Side-chain substitutions in a minibinder designed against an ester cyclase

The site on this ester cyclase posed a problem of mixed chemistry. Its β-strands presented aromatic and aliphatic side chains alongside charged and polar ones, so a binder had to cover a surface on which some groups shed water readily and others do so at a cost. All structures and binding effects described here were computed predictions, and none was measured.

Target sequence: MSSVEENMRLMQTLDDAWNAQDWATFEKRHAKDVDVFWPAQADPTHGRHSHKDEAIAFFKIFPDNKVGNRPYKIFFGQGDYTCSVAEFTGTFKGPMTTPDGKVIPPTGKSFKVEFCTVAHWKNGEIVEEKLFYDKIALMQQIGLM

Starting minibinder, 69 residues: MTLDDIIRRFGLEKHGEDIRRAFEEYKRAHPGGEEEVLRTIVIIIRSAENPEEAMRYIVEWLRILRDSQ

A model of the two together, with the target as the first chain:
Amino acid sequence: MSSVEENMRLMQTLDDAWNAQDWATFEKRHAKDVDVFWPAQADPTHGRHSHKDEAIAFFKIFPDNKVGNRPYKIFFGQGDYTCSVAEFTGTFKGPMTTPDGKVIPPTGKSFKVEFCTVAHWKNGEIVEEKLFYDKIALMQQIGLM
Amino acid sequence: MTLDDIIRRFGLEKHGEDIRRAFEEYKRAHPGGEEEVLRTIVIIIRSAENPEEAMRYIVEWLRILRDSQ
């Protein structure tokens, strides 16, 4: 059983793990069957292994990306939920493959957006994660819109 | 910044009644602290592709907060 304070501590260490590419810790913070909802996607990413794979793919495209979690811009918990808003930055340095298989060469341009995570915690693991950020702004900043 | 300012700024007037009702229910259950929630609502709106999606995200999130201890 975890408290709001413990869930908030775990959330901060999850983003520490993201920034460090510590995938063992990253996976451990998520339930095996976690659902991760991305903006403008009809279906969530299902499973912590799949969520890790999408994180690794993201680092191939944006190898210098960072989630500003020390401190977060907004950080609170209520019940079994945490809500965090971080400054999220990165540079488009690796090729991006679209869902239809098209390869977009990197522009070398950087993004800076606010990234909101609403996480539902059970027994020290996230069982449902909802992610919010301005996707259009990010795409514009990296030269793709 | 008030919820009404946000609804007006982001063109959510068609959905204003639903959003206001959810926000009032949240505030009644958890008085105080709504500034952080309002700032987060702005980010949620910017992540949505259209006003209906924004309204659904906001209302769902406010109901989660309302029902949380």

The binder faced the target mainly through helices 3 and 4, with further contacts from its loops. Each step introduced one or more mutations into the baseline, meaning the best binder design up to that point, and was judged against it. A variant became the baseline only if it improved predicted binding.

The first step, p.Glu60Lys in helix 4, made predicted binding much weaker. A salt bridge to target Lys130 gave way to two neighbouring positive charges, a plausible penalty in this background. Contact with target Phe76 also passed from binder Trp61 to Leu65, so charge may not have been the whole cause.

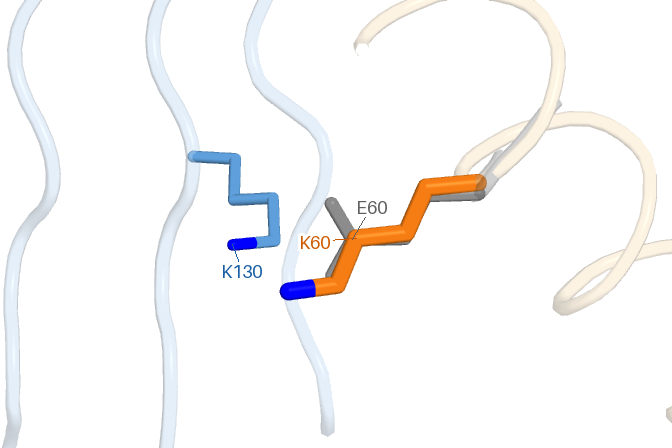
The p.Glu60Lys mutation, with the old side chain in gray, the new one in orange and target Lys130 in blue. Throughout, dashed lines are the polar contacts of just the one model drawn; some don't hold up in repeat predictions, and the text doesn't count them.

Further along helix 4, p.Leu65Gln was predicted to be strongly deleterious. Leu65 had made a backbone hydrogen bond with target Gln78, whereas the variant could not be placed reliably on the target. The nonpolar side chain may have helped to seat this end of the helix.

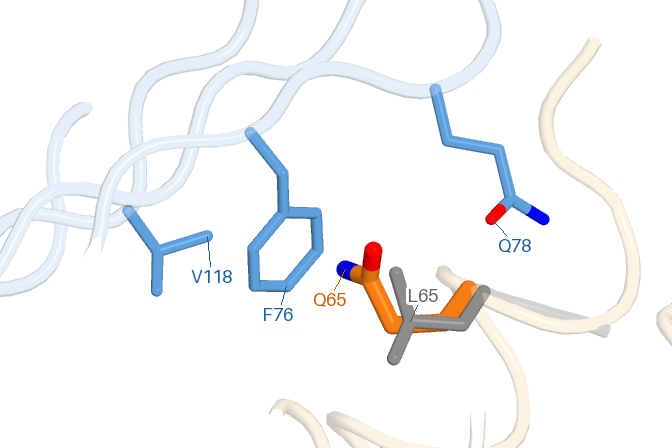
The p.Leu65Gln variant overlaid on the earlier pose, with target Phe76, Gln78 and Val118.

With p.Glu53Arg, also in helix 4, computed binding went down sharply. The glutamate had no consistent partner on the target, and the arginine only grazed target Pro39 and Gln41. These contacts did not explain so large a loss.

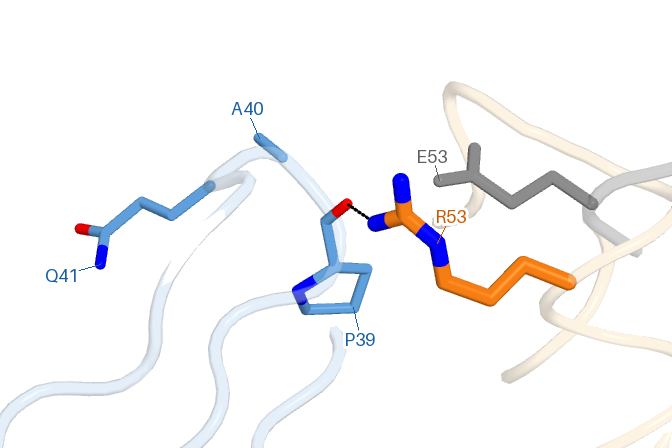
The p.Glu53Arg mutation with target Pro39, Ala40 and Gln41.

Combining p.Arg46Tyr in helix 3 with p.Glu60Lys gave much weaker predicted binding. Arg46 had rested against target Asp134 and Glu60 had paired with target Lys130, but the variant had no dependable binding mode. Because p.Glu60Lys alone had already been damaging, the tyrosine's effect remained unknown.

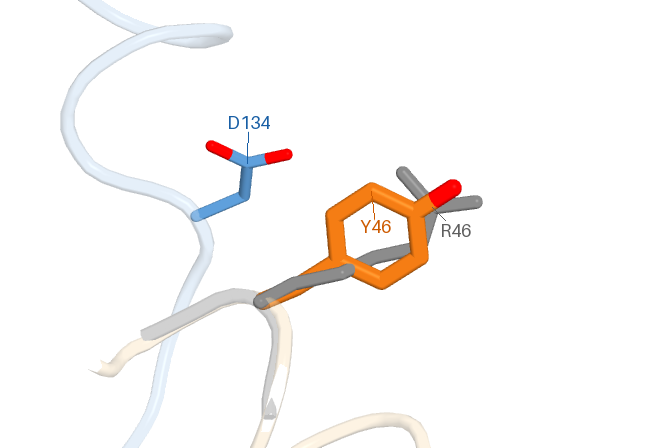
The p.Arg46Tyr mutation superimposed on the earlier pose, with target Asp134.

The helix 3 mutation p.Arg39Lys was predicted to be neutral and was not retained. Both side chains lay against target Ile74, suggesting that either long, basic residue could supply this contact through its aliphatic stem.

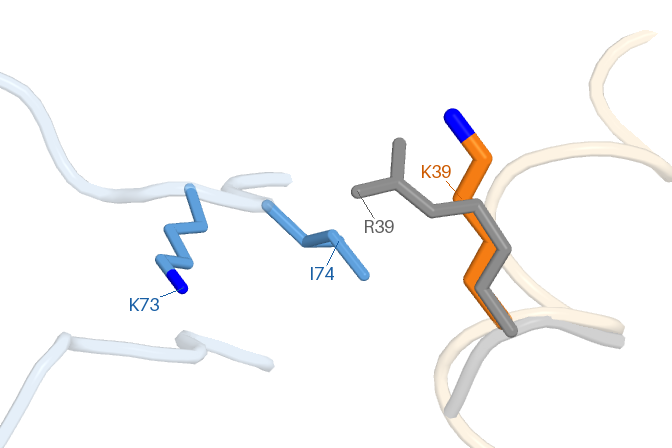
The p.Arg39Lys mutation with target Lys73 and Ile74.

With p.Ile44Thr in helix 3, computed binding went down steeply. Isoleucine had contacted the aromatic Phe132 of the target, and with threonine the binder's placement became uncertain. A smaller side chain bearing a hydroxyl was probably a poorer partner for the ring.

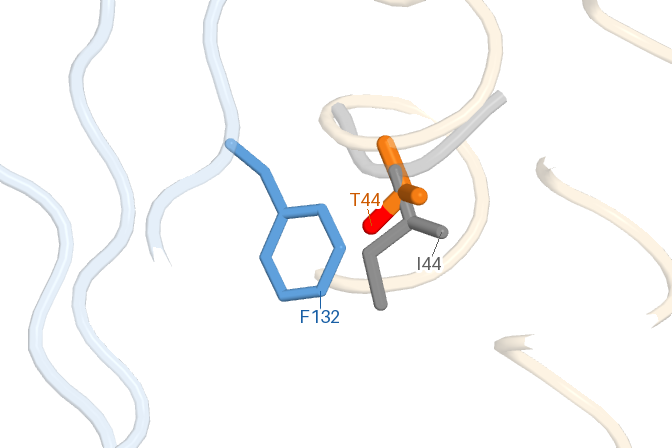
The p.Ile44Thr variant overlaid on the earlier pose, with target Phe132.

In the loop after helix 4, p.Ser68Leu was predicted to be highly deleterious. Serine had sat against target Gln78, and no trustworthy complex emerged with leucine. A bulky nonpolar group may have fitted badly beside this polar residue.

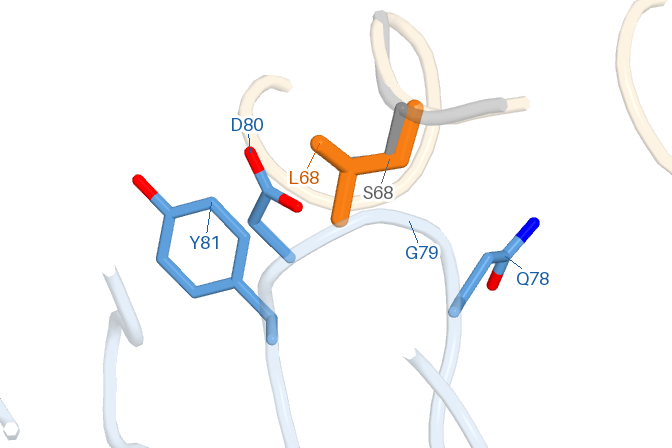
The p.Ser68Leu mutation with target Gln78, Gly79, Asp80 and Tyr81.

The next step, p.Ile43Asp in helix 3, left predicted binding far weaker. Ile43 had spanned target Val85, Glu114 and Phe132, while the variant lacked a well-defined position. Aspartate would both remove nonpolar surface and bring a negative charge near target Glu114, and either could have contributed.

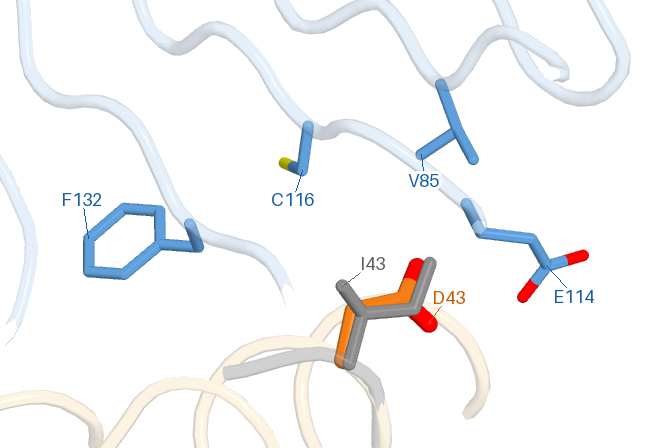
The p.Ile43Asp variant laid onto the earlier pose, with target Val85, Glu114, Cys116 and Phe132.

Together, p.Thr40Trp and p.Ile43His in helix 3 sent computed binding far down. Thr40 had touched target Cys83, near the patch covered by Ile43, and the double mutant could not be positioned with confidence. Crowding by tryptophan and the polarity of histidine were both possible causes.

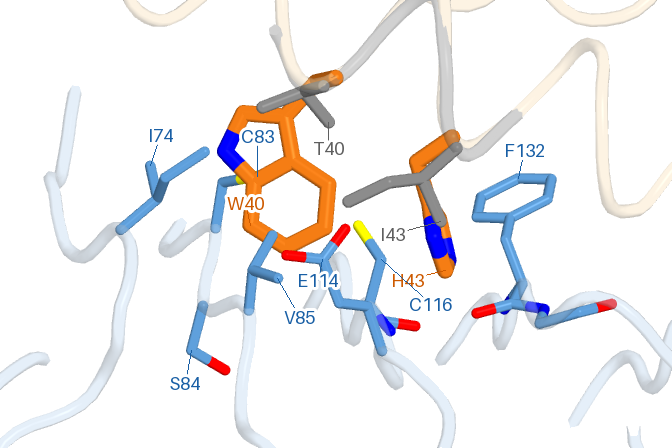
The p.Thr40Trp and p.Ile43His mutations overlaid on the earlier pose, with target Ile74, Cys83, Val85, Glu114 and Phe132.

The helix 3 pair p.Ile43Asn and p.Ser47Leu was predicted to be severely deleterious. Ser47 had lain against target Phe132 and Tyr133, sharing the former with Ile43, but no reliable arrangement was found for the variant. Added polarity at position 43 could not be separated from added bulk at position 47.

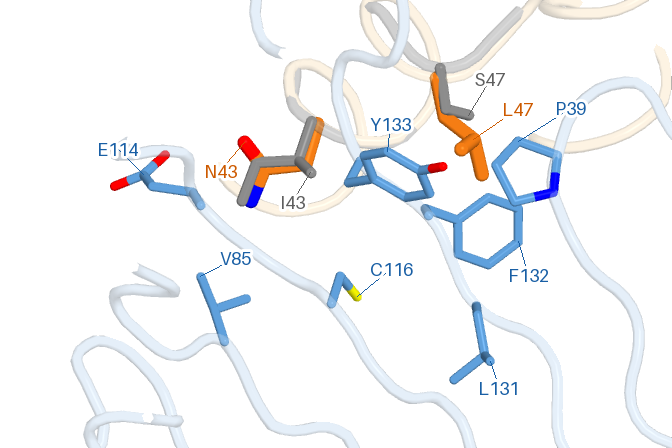
The p.Ile43Asn and p.Ser47Leu mutations laid onto the earlier pose, with target Pro39, Val85, Glu114, Phe132 and Tyr133.

With p.Tyr57Asn in helix 4, predicted binding was stronger, and this variant replaced the starting design as the baseline. Asparagine contacted target Phe132, as tyrosine had. A smaller residue may have let the helices settle more comfortably, although the retained contact did not itself explain the gain.

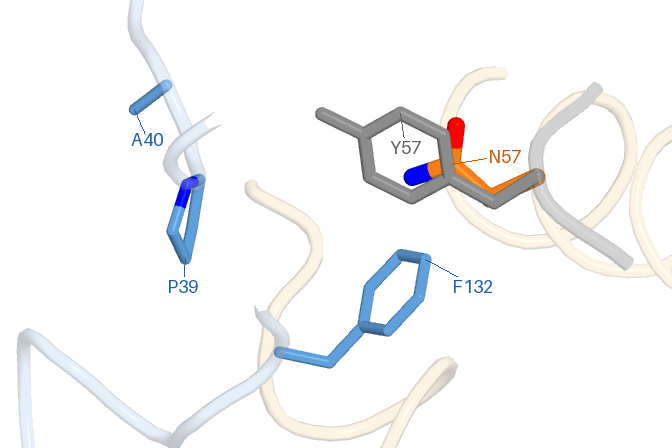
The p.Tyr57Asn mutation with target Pro39, Ala40 and Phe132.

On this baseline, p.Ile43Val left computed binding essentially unchanged and was not adopted. Valine kept the contacts with target Val85, Glu114 and Cys116 but no longer reached Phe132, and binder Ser47 lost touch with target Pro39. Set beside the polar replacements, this suggested that branched, nonpolar character mattered more here than full reach.

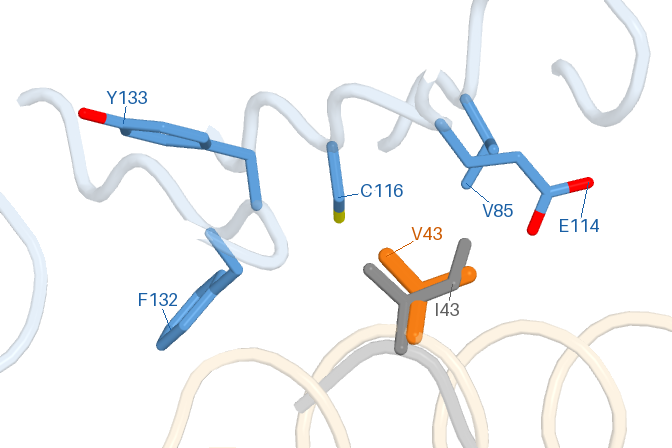
The p.Ile43Val mutation with target Val85, Glu114, Cys116, Phe132 and Tyr133.

A step combining p.Glu36Arg in helix 3 with p.Gln69Arg at the C terminus was predicted to be beneficial, and both mutations entered the baseline. Position 36 kept its contact with target Phe76 and lost that with Ile74, while position 69 still only brushed target Gln78 and Gly79. The more positive charge may have helped, but the contacts offered no clear cause and neither mutation was tested alone.

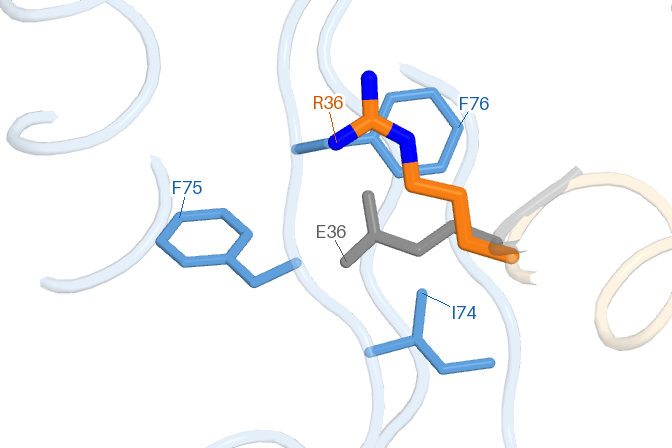
The p.Glu36Arg mutation with target Ile74, Phe75 and Phe76.

Introducing p.Glu53Phe with p.Leu65Asp made predicted binding much weaker. In the baseline, Glu53 skimmed target Ala40, and Leu65 lay against target Phe76 and Gln78 while keeping its backbone hydrogen bond. The variant's placement was unresolved. A carboxylate beside the aromatic ring was a likely liability, though the change at position 53 could also have contributed.

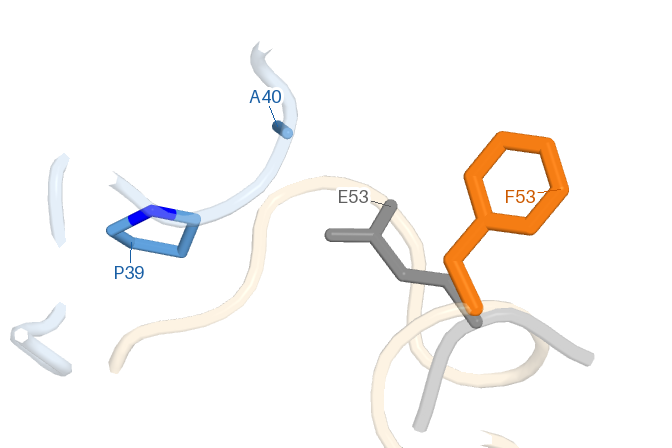
The p.Glu53Phe mutation superimposed on the earlier pose, with target Pro39 and Ala40.

In helix 3, the combination of p.Ile43Ser and p.Arg46Met was predicted to be strongly deleterious. Ile43 had covered target Val85, Glu114, Cys116 and Phe132, and Arg46 had adjoined target Asp134, but the double mutant yielded no convincing complex. Serine would leave much of the first patch uncovered, and methionine would remove a positive charge from beside the aspartate. The result matched those of the other variants with a polar residue at position 43, although it could not be assigned to either mutation.

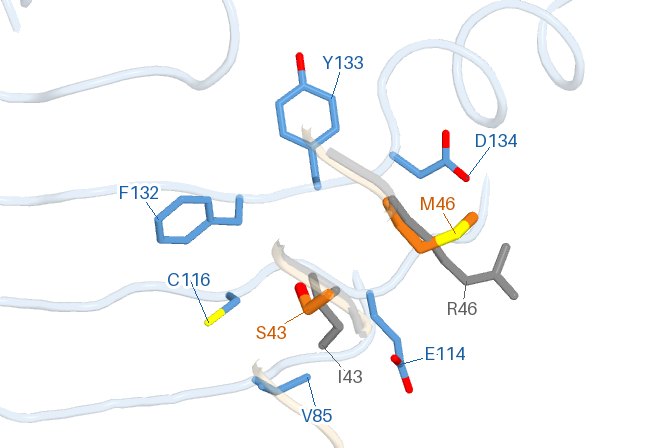
The p.Ile43Ser and p.Arg46Met mutations overlaid on the earlier pose, with target Val85, Glu114, Cys116, Phe132 and Asp134.

After p.Leu65Tyr in helix 4, computed binding went down sharply. Tyrosine still met target Phe76 and Gln78, reached Tyr81, Cys83 and Val118, and hydrogen-bonded to the target backbone at Thr82 and Cys83. Binder Arg36 also gained contact with target Ile74. However, binder positions 65 and 68 both lost their backbone hydrogen bonds with target Gln78, suggesting that the larger ring won its extra contacts by displacing the helix end.

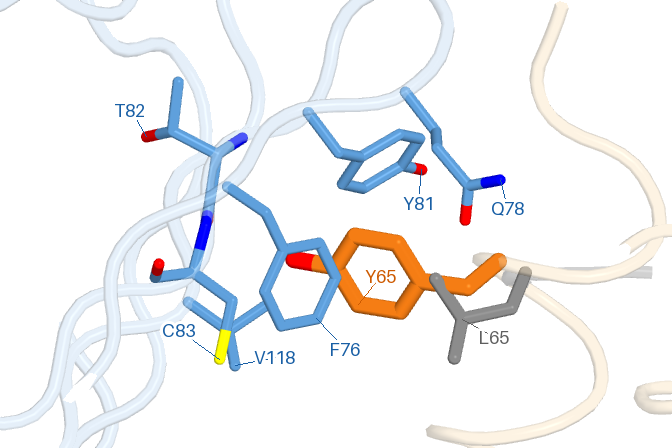
The p.Leu65Tyr mutation with target Phe76, Gln78, Tyr81, Thr82, Cys83 and Val118.

When p.Thr40Val was introduced into helix 3, computed binding went up, and the variant became the baseline. Threonine had touched target Ile74 and Cys83, whereas valine touched only the latter. The two side chains have nearly the same shape, with a methyl group in valine taking the place of the hydroxyl. The gain may therefore have come from no longer having to strip water from a polar group on a largely nonpolar part of the sheet.

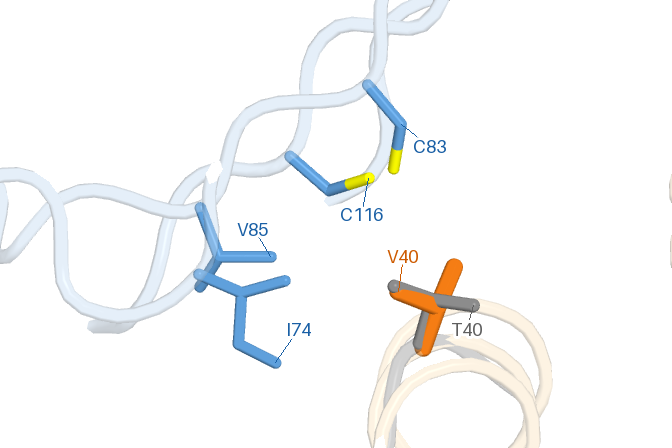
The p.Thr40Val mutation with target Ile74, Cys83, Val85 and Cys116.

The helix 4 mutation p.Leu65Ser gave weaker predicted binding. Leucine had rested on target Phe76 and made a backbone hydrogen bond with target Gln78, while serine kept only a glancing contact with Gln78. Binder Ser68 lost its own backbone hydrogen bond to that residue as well. A new hydrogen bond from binder Tyr26 to target Gln78 and a contact between binder Val40 and target Ile74 apparently did not compensate. As with the other replacements here, the size and nonpolar character of leucine seemed to be what held the helix end in place.

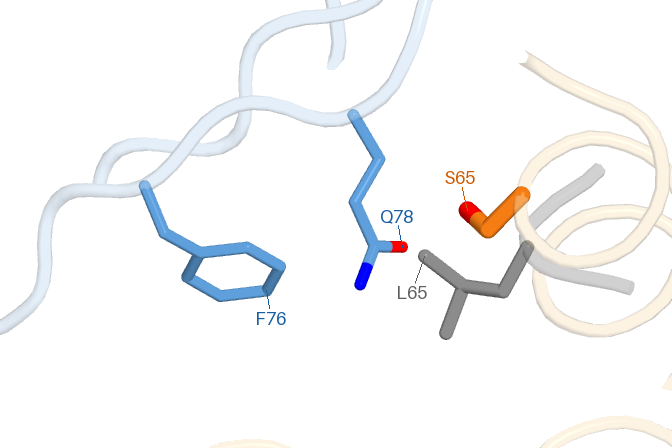
The p.Leu65Ser mutation with target Phe76 and Gln78.

Tried again on the current baseline, p.Glu60Lys was predicted to be neutral, and glutamate was kept. The salt bridge to target Lys130 was once more replaced by a close approach of like charges, but this time binder Arg46 formed a salt bridge with target Asp134. That pairing may have offset the loss, or the mutations accumulated since the first step may have made the interface less dependent on Glu60. In either case, the cost of the charge reversal depended on the rest of the binder.

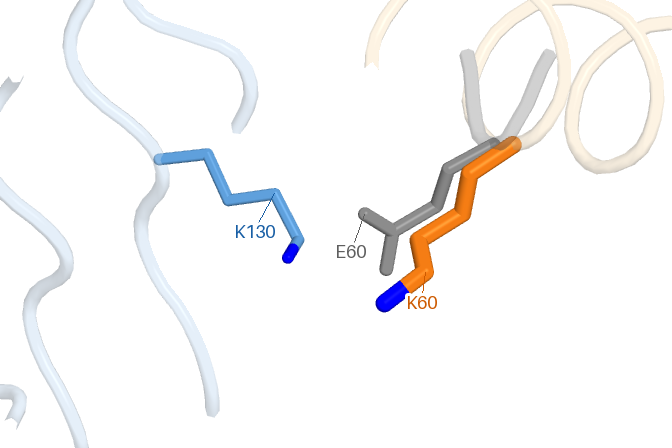
The p.Glu60Lys mutation with target Lys130.

The best design overall carried p.Glu36Arg, p.Thr40Val, p.Tyr57Asn and p.Gln69Arg. Its predicted binding was much stronger than that of the starting design, and its interface was modelled with confidence.

Final minibinder: MTLDDIIRRFGLEKHGEDIRRAFEEYKRAHPGGEERVLRVIVIIIRSAENPEEAMRNIVEWLRILRDSR

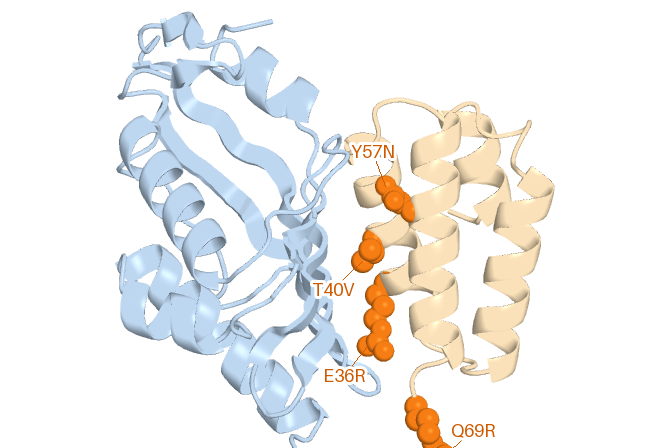
The whole final complex, with the target in pale blue, the binder in pale orange and the side chains that differ from the start as orange spheres.

Taken together, the predictions favored a binder that laid branched, nonpolar side chains from helix 3 across the target's sheet. Valine was preferred to threonine at position 40, over target Cys83, as was isoleucine at position 44, against target Phe132. Position 43, over target Val85 and Glu114, accepted isoleucine or valine, while every variant with a polar or charged residue there fared badly. In helix 4, leucine was favored at position 65, beside target Phe76, with a small serine nearby at position 68, and both made backbone hydrogen bonds with target Gln78. Binder Trp61 covered target Phe76, Cys83 and Val118, binder Ile64 met target Tyr81, and binder His30 hydrogen-bonded to target Gln78, but these positions were never varied.

Around this core, the predictions favored asparagine over tyrosine at binder position 57 and arginines at positions 36 and 69 when introduced as a pair, and they accepted either arginine or lysine at position 39. Glutamate remained the safer choice at position 60, opposite target Lys130, although the final design tolerated lysine. They argued against arginine at position 53, leucine at position 68, polar groups on the nonpolar face of helix 3, and polar or oversized replacements at position 65, even one that touched more of the target.